The target is the addiction module toxin of the RelE/StbE family from Alphaproteobacteria.

Target sequence: MGVPGHQGVKVEYSARARRDLELAEAEMAARSPSGARRVLLRLAKRIHDLVDMPFQGRISRVAGARELVVTRTPYIVFYNVTDDVVTILTVRHAARKPLG

Starting nanobody, numbered sequentially along the chain: QVQLVESGGGLVQAGGSLRLACIASGRTSSILAIAWFRQAPGKEREFVAAIYPGIDFAYYGESVKGRFTISRDNAKNTVYLQMNRLKPEDTAVYFCAAATPDSSEYDWDDAFTFWGQGTQVTVSS

The predicted pose of the binder on its target:
Amino acid sequence: MGVPGHQGVKVEYSARARRDLELAEAEMAARSPSGARRVLLRLAKRIHDLVDMPFQGRISRVAGARELVVTRTPYIVFYNVTDDVVTILTVRHAARKPLG
Amino acid sequence: QVQLVESGGGLVQAGGSLRLACIASGRTSSILAIAWFRQAPGKEREFVAAIYPGIDFAYYGESVKGRFTISRDNAKNTVYLQMNRLKPEDTAVYFCAAATPDSSEYDWDDAFTFWGQGTQVTVSS
């Protein structure tokens, strides 16, 4: 397995992914502020796991991307891996139509 | 292990400002989130604000949104809470807390396993 060491892998966020997280938080907080905090923590944990296991997400229909299902949330994280960088591309609600 | 020390509390008149600091040490690279909580005498602990350092994303409780700003300085392993337009009801002991990947549960109450000792904020009318 060509997985880089955990100390060398960086996680970066696209502008789209940052906006997606803001919108997701706002939507969740309107219904349950405590639920929004819980979901954000789960997202943070699953994304952190990519430092050690960058290829754990399934290959996406979007070329060059992988998908990470965040359990106990309705969200899927789309990301790619280039060299030692994991780039979070978008965060989408699982009930939406697949990308591409 | 993570250690947290709060500072910056004190007495301030209503309408004033304070900046709290949460200084982290130990295994700080494992921190998923730093949150501020507060507790007034006889009341339950209340969530105030959180920052997710990996994504630099901030989240606020409704009672403080628009008045408080959370930020971080990774070079100093410090998270700040800028508190503006303070009201007497903001009077409380403020605690910072950290969540790390070691928790098997990510329910909010169980995820924050490292806590500072707290710093008193008193807002006079």

All structures and binding changes described here came from computer prediction, and none was measured in the lab.

The first step changed Ile55 to Phe and Phe57 to Asn in the nanobody's CDR2, and predicted binding was essentially unchanged. Phe55 kept the isoleucine's contact with the target's Tyr13 and also reached Leu21. Phe57 had lain against the target's Leu21, Glu22, Glu25 and Leu40, whereas the small, polar Asn only grazed that area. A gain and a loss may have cancelled out. The starting design remained the current lead.

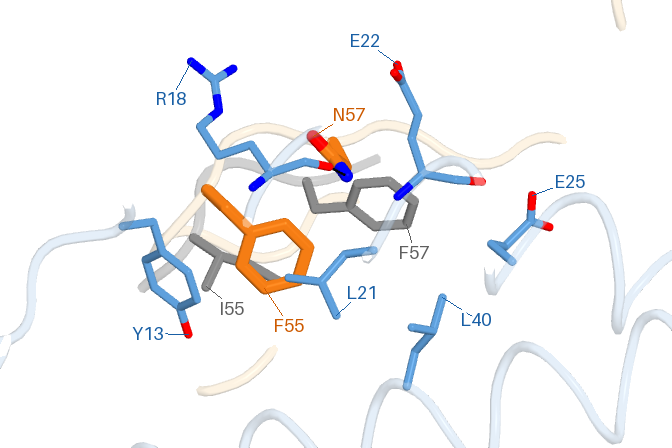
Ile55 to Phe and Phe57 to Asn near the target's Tyr13, Leu21 and Glu25, with old side chains gray, new ones orange and target residues blue. Each close-up shows one of several predicted models, with close polar atoms joined by dashes; some don't hold up in repeat predictions, and the text doesn't count them.

Next came Gly54 to Ala in CDR2 and Trp108 to Phe in CDR3. The predicted effect was positive, and the pair entered the current lead. Gly54 had only brushed the target's Tyr13, but Ala54 hydrogen-bonded to it through the backbone and rested against Ala44. Phe108 lay against the target's Arg37 as the tryptophan had, and the binder's Asp56 gained a salt bridge to the target's Arg18. The added methyl may have helped seat CDR2, though neither mutation was tested alone.

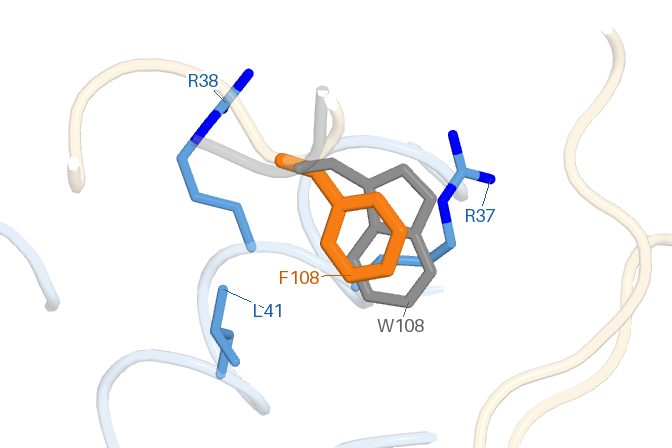
Trp108 to Phe beside the target's Arg37, Arg38 and Leu41.

Combining Ser30 to Phe in CDR1, Asp56 to Tyr in CDR2 and Pro101 to Leu in CDR3 was predicted to weaken binding greatly. Ser30 had skimmed the target's His48, while Phe30 found no lasting partner. Tyr56 traded the Arg18 salt bridge for contact with the target's Tyr13. Leu101 engaged the target more than proline had, touching His48 and making a backbone hydrogen bond to Lys45. The lost charge pair and an unused hydrophobic ring were both plausible costs.

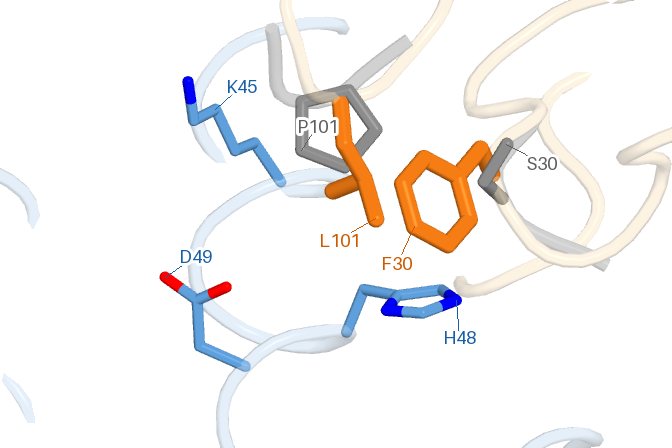
Pro101 to Leu and Ser30 to Phe, with the target's Lys45, His48 and Asp49.

With Tyr52 to Lys alone, in CDR2, predicted binding was much weaker. The tyrosine had covered the target's Leu40, Leu41 and Ala44 and hydrogen-bonded to the backbone of Arg37. With lysine, the nanobody could not be placed reliably on the target. A flexible, charged chain probably made a poor substitute for a ring on this hydrophobic stretch of helix.

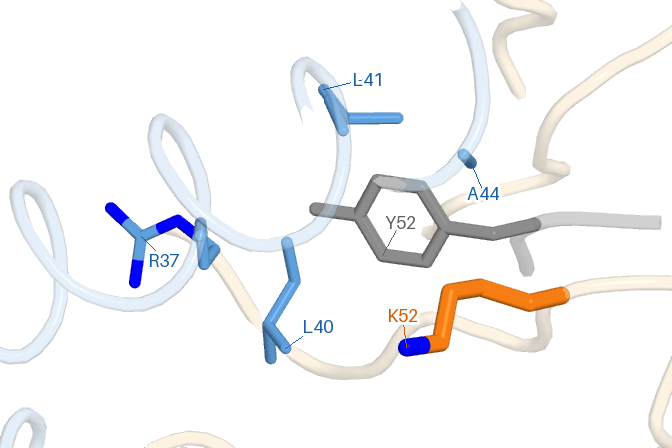
Tyr52 to Lys, shown with the target's Arg37, Leu40, Leu41 and Ala44.

The fifth step made Ser30 to Asn, Ala54 to Gly and Phe108 to Trp, and its predicted effect was negative. Asn30 was as marginal at the target's His48 as serine, and Trp108 still met Arg37. Gly54 kept the backbone hydrogen bond to the target's Tyr13 but lost Ala44, as did the binder's Tyr52. Since this undid the second step, it supported the value of Ala54 and Phe108 as a pair, with Asn30 as a complication.

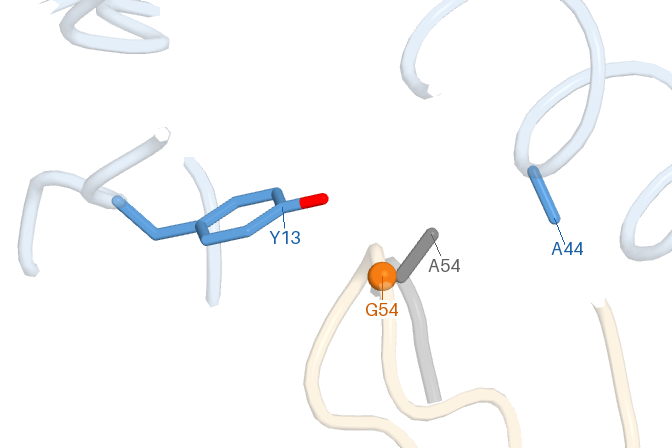
Ala54 to Gly next to the target's Tyr13 and Ala44.

Ile55 to Glu together with Pro101 to Leu was predicted to weaken binding severely. Ile55 had sat against the target's Tyr13 and Ala44, and Pro101 at the margin by Lys45 and His48, but the mutant gave no trustworthy binding geometry. Burying a carboxylate in the isoleucine's place would likely be costly. Leu101 had also been part of an earlier large drop, however, so either could have been responsible.

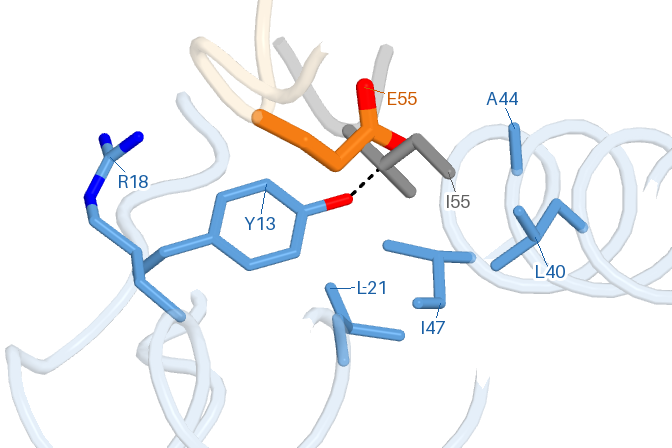
Ile55 to Glu among the target's Tyr13, Arg18, Leu21, Leu40, Ala44 and Ile47.

In CDR1, Leu32 to Met gave weaker predicted binding. Leucine had touched the target's Leu41, Lys45 and His48, and methionine kept the latter two but lost Leu41. Both side chains are hydrophobic, so the difference probably lay in shape, with the branched leucine fitting the helix surface better.

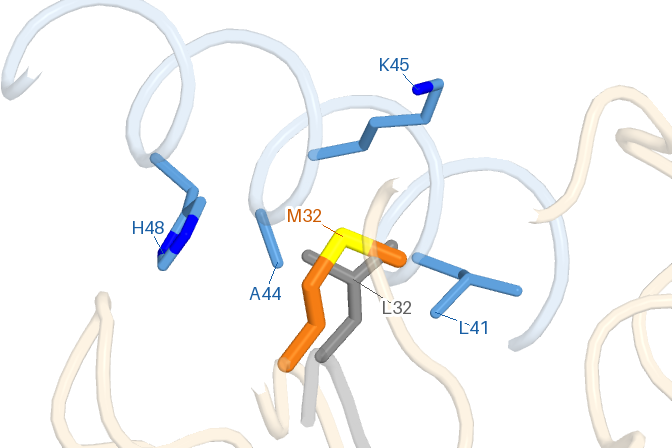
Leu32 to Met with the target's Leu41, Ala44, Lys45 and His48.

Ser30 to Glu made no real difference to predicted binding, and the current lead stayed as it was. Like serine, glutamate only brushed the target's His48, which suggested a peripheral position with room for a charge. Elsewhere, the binder's framework Arg72 picked up contact with the target's Met1, without evident benefit.

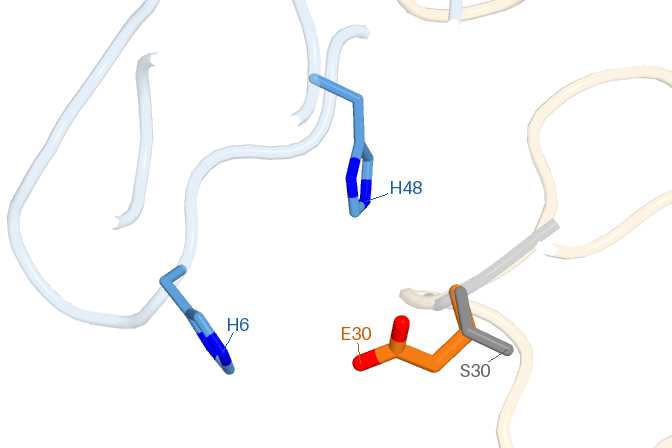
Ser30 to Glu near the target's His6 and His48.

The next step replaced both aromatics at the end of CDR2, Phe57 to Arg and Tyr59 to Leu, and the predicted effect was neutral. Arg57 gave up the target's Leu21 and Leu40 but formed a salt bridge with Glu25. Leu59 retained the target's Glu25, Ala36, Arg37 and Leu40, losing Ala29 and the tyrosine's hydrogen bond to the Pro33 backbone. The new charge pair may have offset the lost packing. Neither mutation was kept.

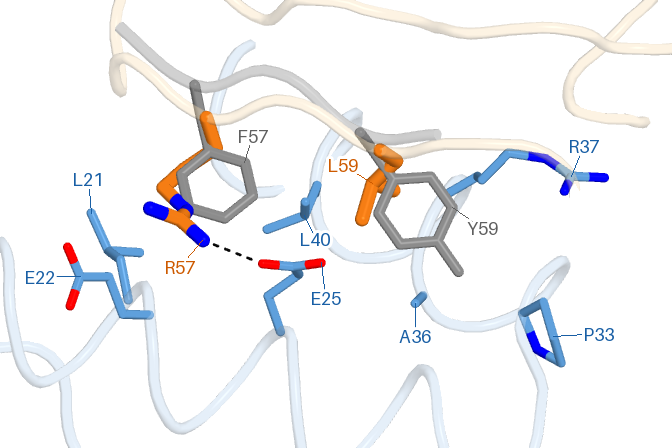
Tyr59 to Leu and Phe57 to Arg, with the target's Glu22, Glu25, Pro33 and Leu40.

Predicted binding after Leu32 to Ile, Ile55 to Pro and Phe108 to Tyr was far weaker. Ile32 kept the leucine's partners, and Tyr108 added the target's Leu41 to its Arg37 contact. Pro55 stayed on the target's Tyr13 but swapped Ala44 for Arg18, including a backbone hydrogen bond, while the binder's Asp56 lost its salt bridge. Proline's restricted backbone may have shifted CDR2, although the contacts alone did not account for so large a drop.

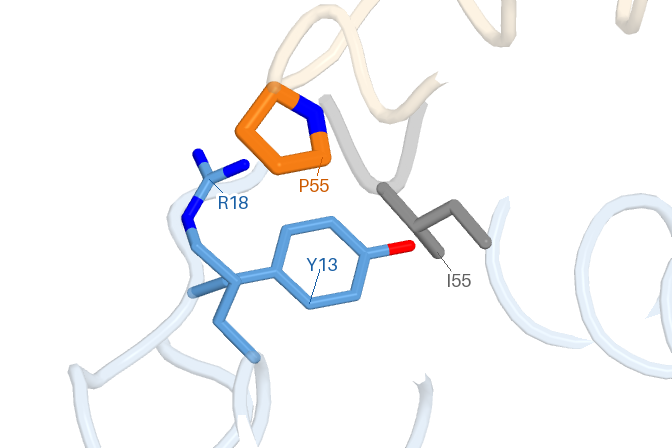
Ile55 to Pro by the target's Tyr13 and Arg18, with the old binder laid onto the new pose.

Tyr52 to Asp with Phe57 to Tyr also had a strongly negative predicted effect. Asp52 made no persistent contact, leaving the tyrosine's hydrophobic patch unattended. Tyr57 hydrogen-bonded to the target's Glu25 but no longer touched Leu21 or Leu40. The links from the binder's Ala54 to the target's Tyr13 and from Asp56 to Arg18 vanished too, as though the whole loop had depended on the ring at 52.

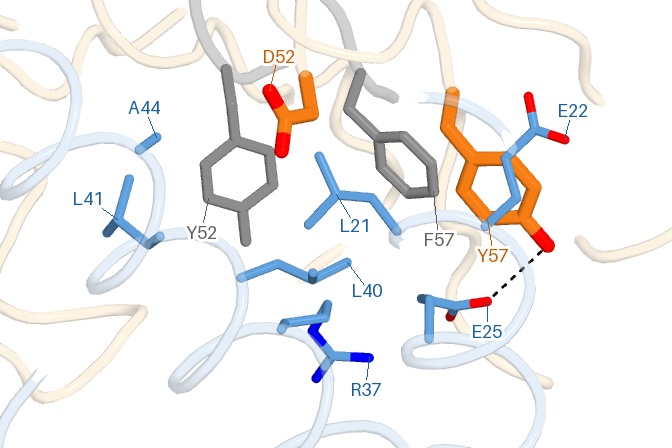
Phe57 to Tyr and Tyr52 to Asp, with the target's Glu25, Leu40, Leu41 and Ala44.

At the same positions, Tyr52 to Arg and Phe57 to Ile were predicted to weaken binding sharply. Arg52 hydrogen-bonded to the target's Tyr13 and still touched Ala44, but left Leu40 and Leu41. The smaller Ile57 reached only Leu21 and Glu22, and the binder's Ala54 and Asp56 again lost their polar links. Given the result with lysine alone, a charge in place of the ring at 52 was the likelier culprit.

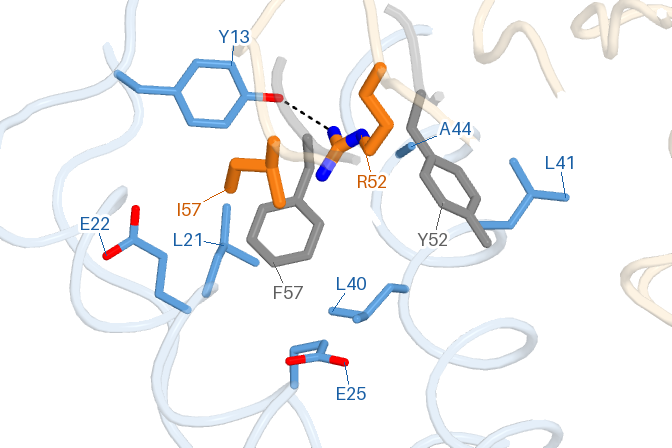
Tyr52 to Arg and Phe57 to Ile, with the target's Tyr13, Leu21, Leu40 and Leu41.

The thirteenth step combined Tyr52 to Phe with two CDR3 mutations, Pro101 to Val and Tyr106 to Glu. Predicted binding was stronger, and all three joined the current lead. Phe52 kept the target's Leu40, Leu41 and Ala44, so the tyrosine's hydrogen bond appeared dispensable. Val101 settled against the target's His48 with a backbone hydrogen bond to Lys45, and the binder's Ser29 gained one to His48. Tyr106 had hovered near the target's Arg38, Arg42 and Arg72, whereas Glu106 formed a salt bridge with that Arg72. An acid suited this basic patch, but the credit could not be divided among the mutations.

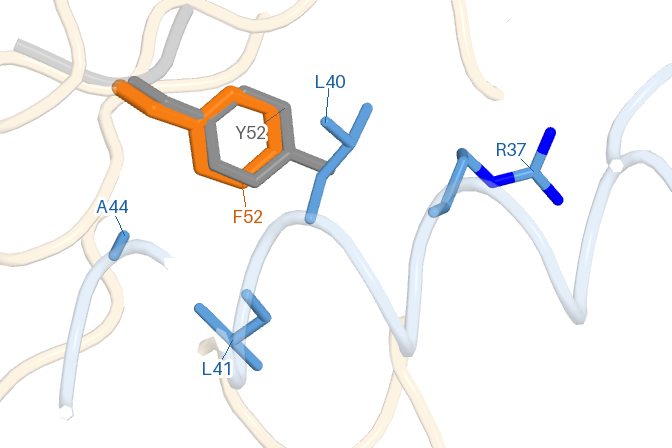
Tyr52 to Phe against the target's Arg37, Leu40, Leu41 and Ala44.

For Val101 to Trp, the predicted effect was strongly negative. Tryptophan touched and hydrogen-bonded to the target's His48, but the valine's backbone bond to Lys45 disappeared. So did the backbone bonds from the binder's Ser29 to the target's His48 and from Glu105 to Arg42. The large indole probably displaced the neighbouring loops.

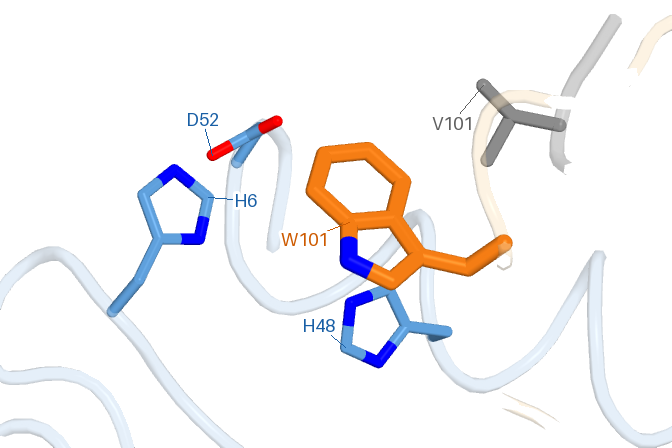
Val101 to Trp with the target's His6, His48 and Asp52.

Phe112 to Ile, late in CDR3, was predicted to strengthen binding and became part of the current lead. Neither side chain had lasting contact with the target, so the effect was presumably indirect, through the shape of the loop. The binder's Glu106 took over a salt bridge to the target's Arg42 from Glu105, Asp107 gained one to Arg38, and Phe108 reached Leu41.

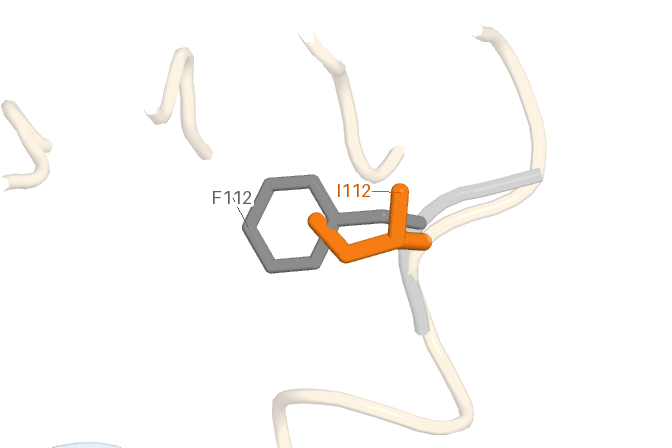
Phe112 to Ile, with no target residue close enough to be drawn.

Phe57 to Arg, Tyr59 to Lys and Val101 to Asn together left predicted binding much weaker. Arg57 formed salt bridges with the target's Glu22 and Glu25, Lys59 also paired with Glu25, and Asn101 hydrogen-bonded to Lys45 and Asp49. In exchange, position 59 lost the target's Ala29, Pro33, Ala36 and Arg37, and position 101 lost His48. The binder's Asp107 also let go of the target's Arg38. Because Arg57 had been tolerated beside Leu59, the polar residues at 59 and 101 were the more likely causes.

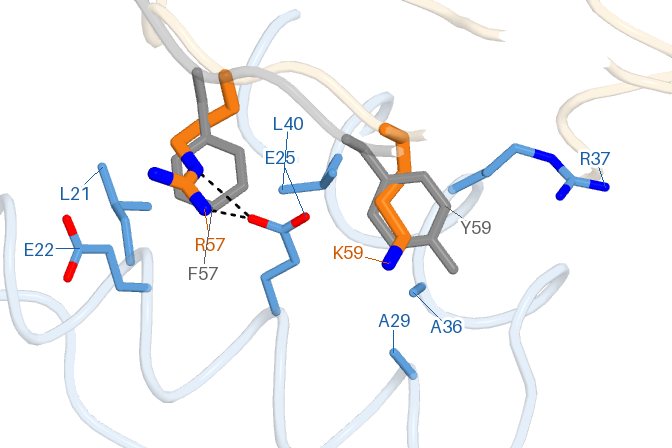
Tyr59 to Lys and Phe57 to Arg, with the target's Glu22, Glu25, Ala36 and Leu40.

Changing Pro53 to Ile in CDR2 had a positive predicted effect, and it was carried into the current lead. Proline had made no stable contact, and isoleucine only grazed the target's Val3. The neighbouring Ala54, however, now reached the target's Ile47, so removing proline may have let the loop settle more closely. The gain came despite the loss of Val101's backbone hydrogen bond to the target's Lys45.

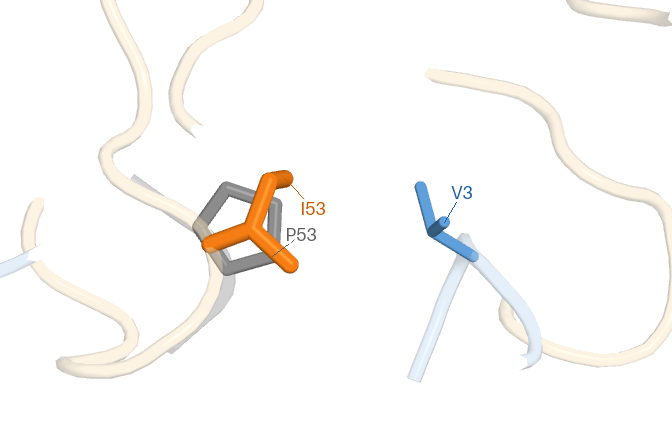
Pro53 to Ile near the target's Val3.

Tyr59 to Met left predicted binding about level and was not adopted. Like leucine earlier, methionine kept the target's Glu25, Ala36, Arg37 and Leu40 while giving up Ala29 and the Pro33 hydrogen bond. The binder's Asp109 also lost a salt bridge to the target's Arg37. Hydrophobic bulk seemed to matter more at 59 than the ring or its hydroxyl.

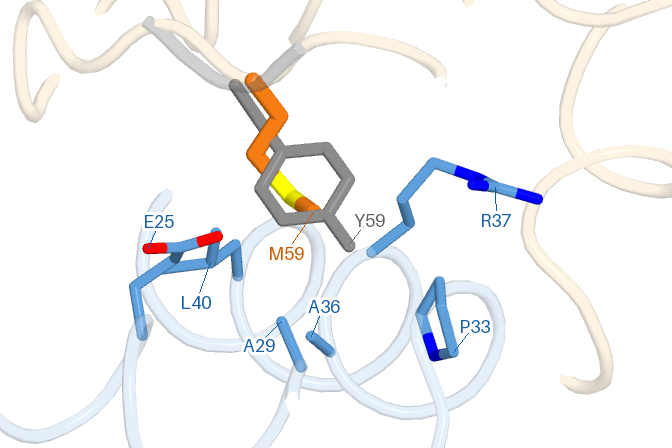
Tyr59 to Met with the target's Glu25, Ala29, Pro33, Ala36, Arg37 and Leu40.

Phe52 to Ile was predicted to weaken binding by a wide margin. Isoleucine made only glancing contact with the target's Leu40, Leu41 and Ala44, which phenylalanine had covered, and the binder's Ala54 came away from the target's Ala44, Ile47 and His48. Hydrophobicity alone was evidently insufficient, and the position seemed to need the reach and flat face of an aromatic ring.

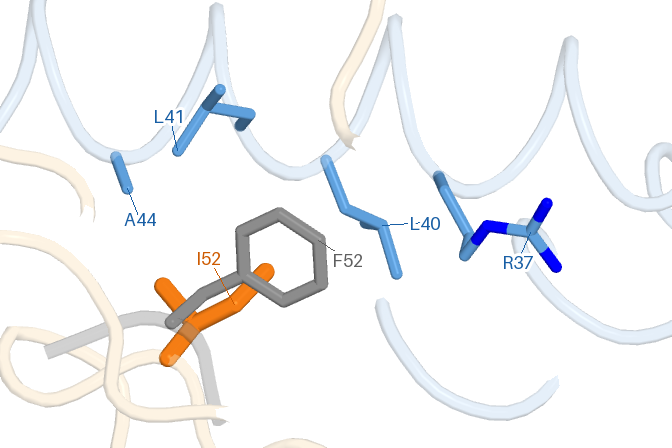
Phe52 to Ile beside the target's Arg37, Leu40, Leu41 and Ala44.

The best design overall was the one reached with Pro53 to Ile, which also carried Tyr52 to Phe, Gly54 to Ala, Pro101 to Val, Tyr106 to Glu, Trp108 to Phe and Phe112 to Ile. Its predicted binding was far stronger than that of the starting nanobody, and its interface was modelled with confidence.

Final sequence: QVQLVESGGGLVQAGGSLRLACIASGRTSSILAIAWFRQAPGKEREFVAAIFIAIDFAYYGESVKGRFTISRDNAKNTVYLQMNRLKPEDTAVYFCAAATVDSSEEDFDDAITFWGQGTQVTVSS

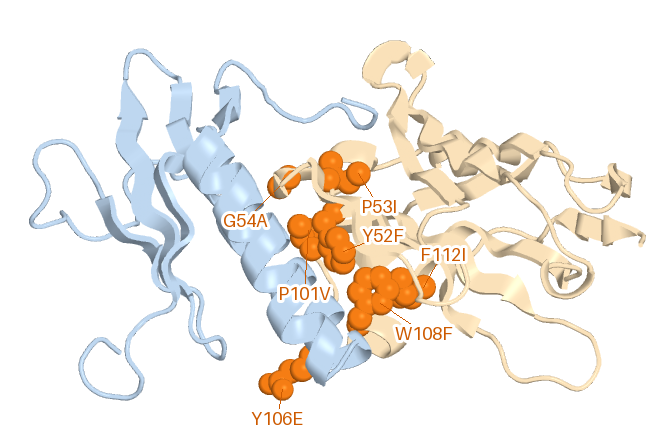
The final complex, with the target pale blue, the binder pale orange and the side chains that differ from the start as orange spheres.

Above all, the predictions favored an aromatic ring at binder position 52, over the target's Leu40, Leu41 and Ala44. Around it they favored Ile53, a small Ala54 and a hydrophobic residue at 55, the latter two facing the target's Tyr13 and Ile47. Leu32 and a compact Val101 suited the target's Lys45 and His48. Positions 57 and 59 were more flexible: Phe and Tyr were retained, but 59 accepted other sizeable hydrophobic residues, and 57 accepted Arg alongside Leu59.

The target's arginines were best matched by acidic CDR3 residues, with the binder's Glu106 at Arg42 and Arg72, Asp107 at Arg38 and Asp109 at Arg37. Phe108 lay beside them on the target's Arg37 and Leu41, and Ile112 appeared to help from outside the interface. The predictions disfavored charged or aliphatic residues at 52, Met at 32 and Trp at 101. Less certainly, since these came only in combinations, they argued against Glu or Pro at 55, Leu at 101, and trading packing at 59 and 101 for extra polar bonds.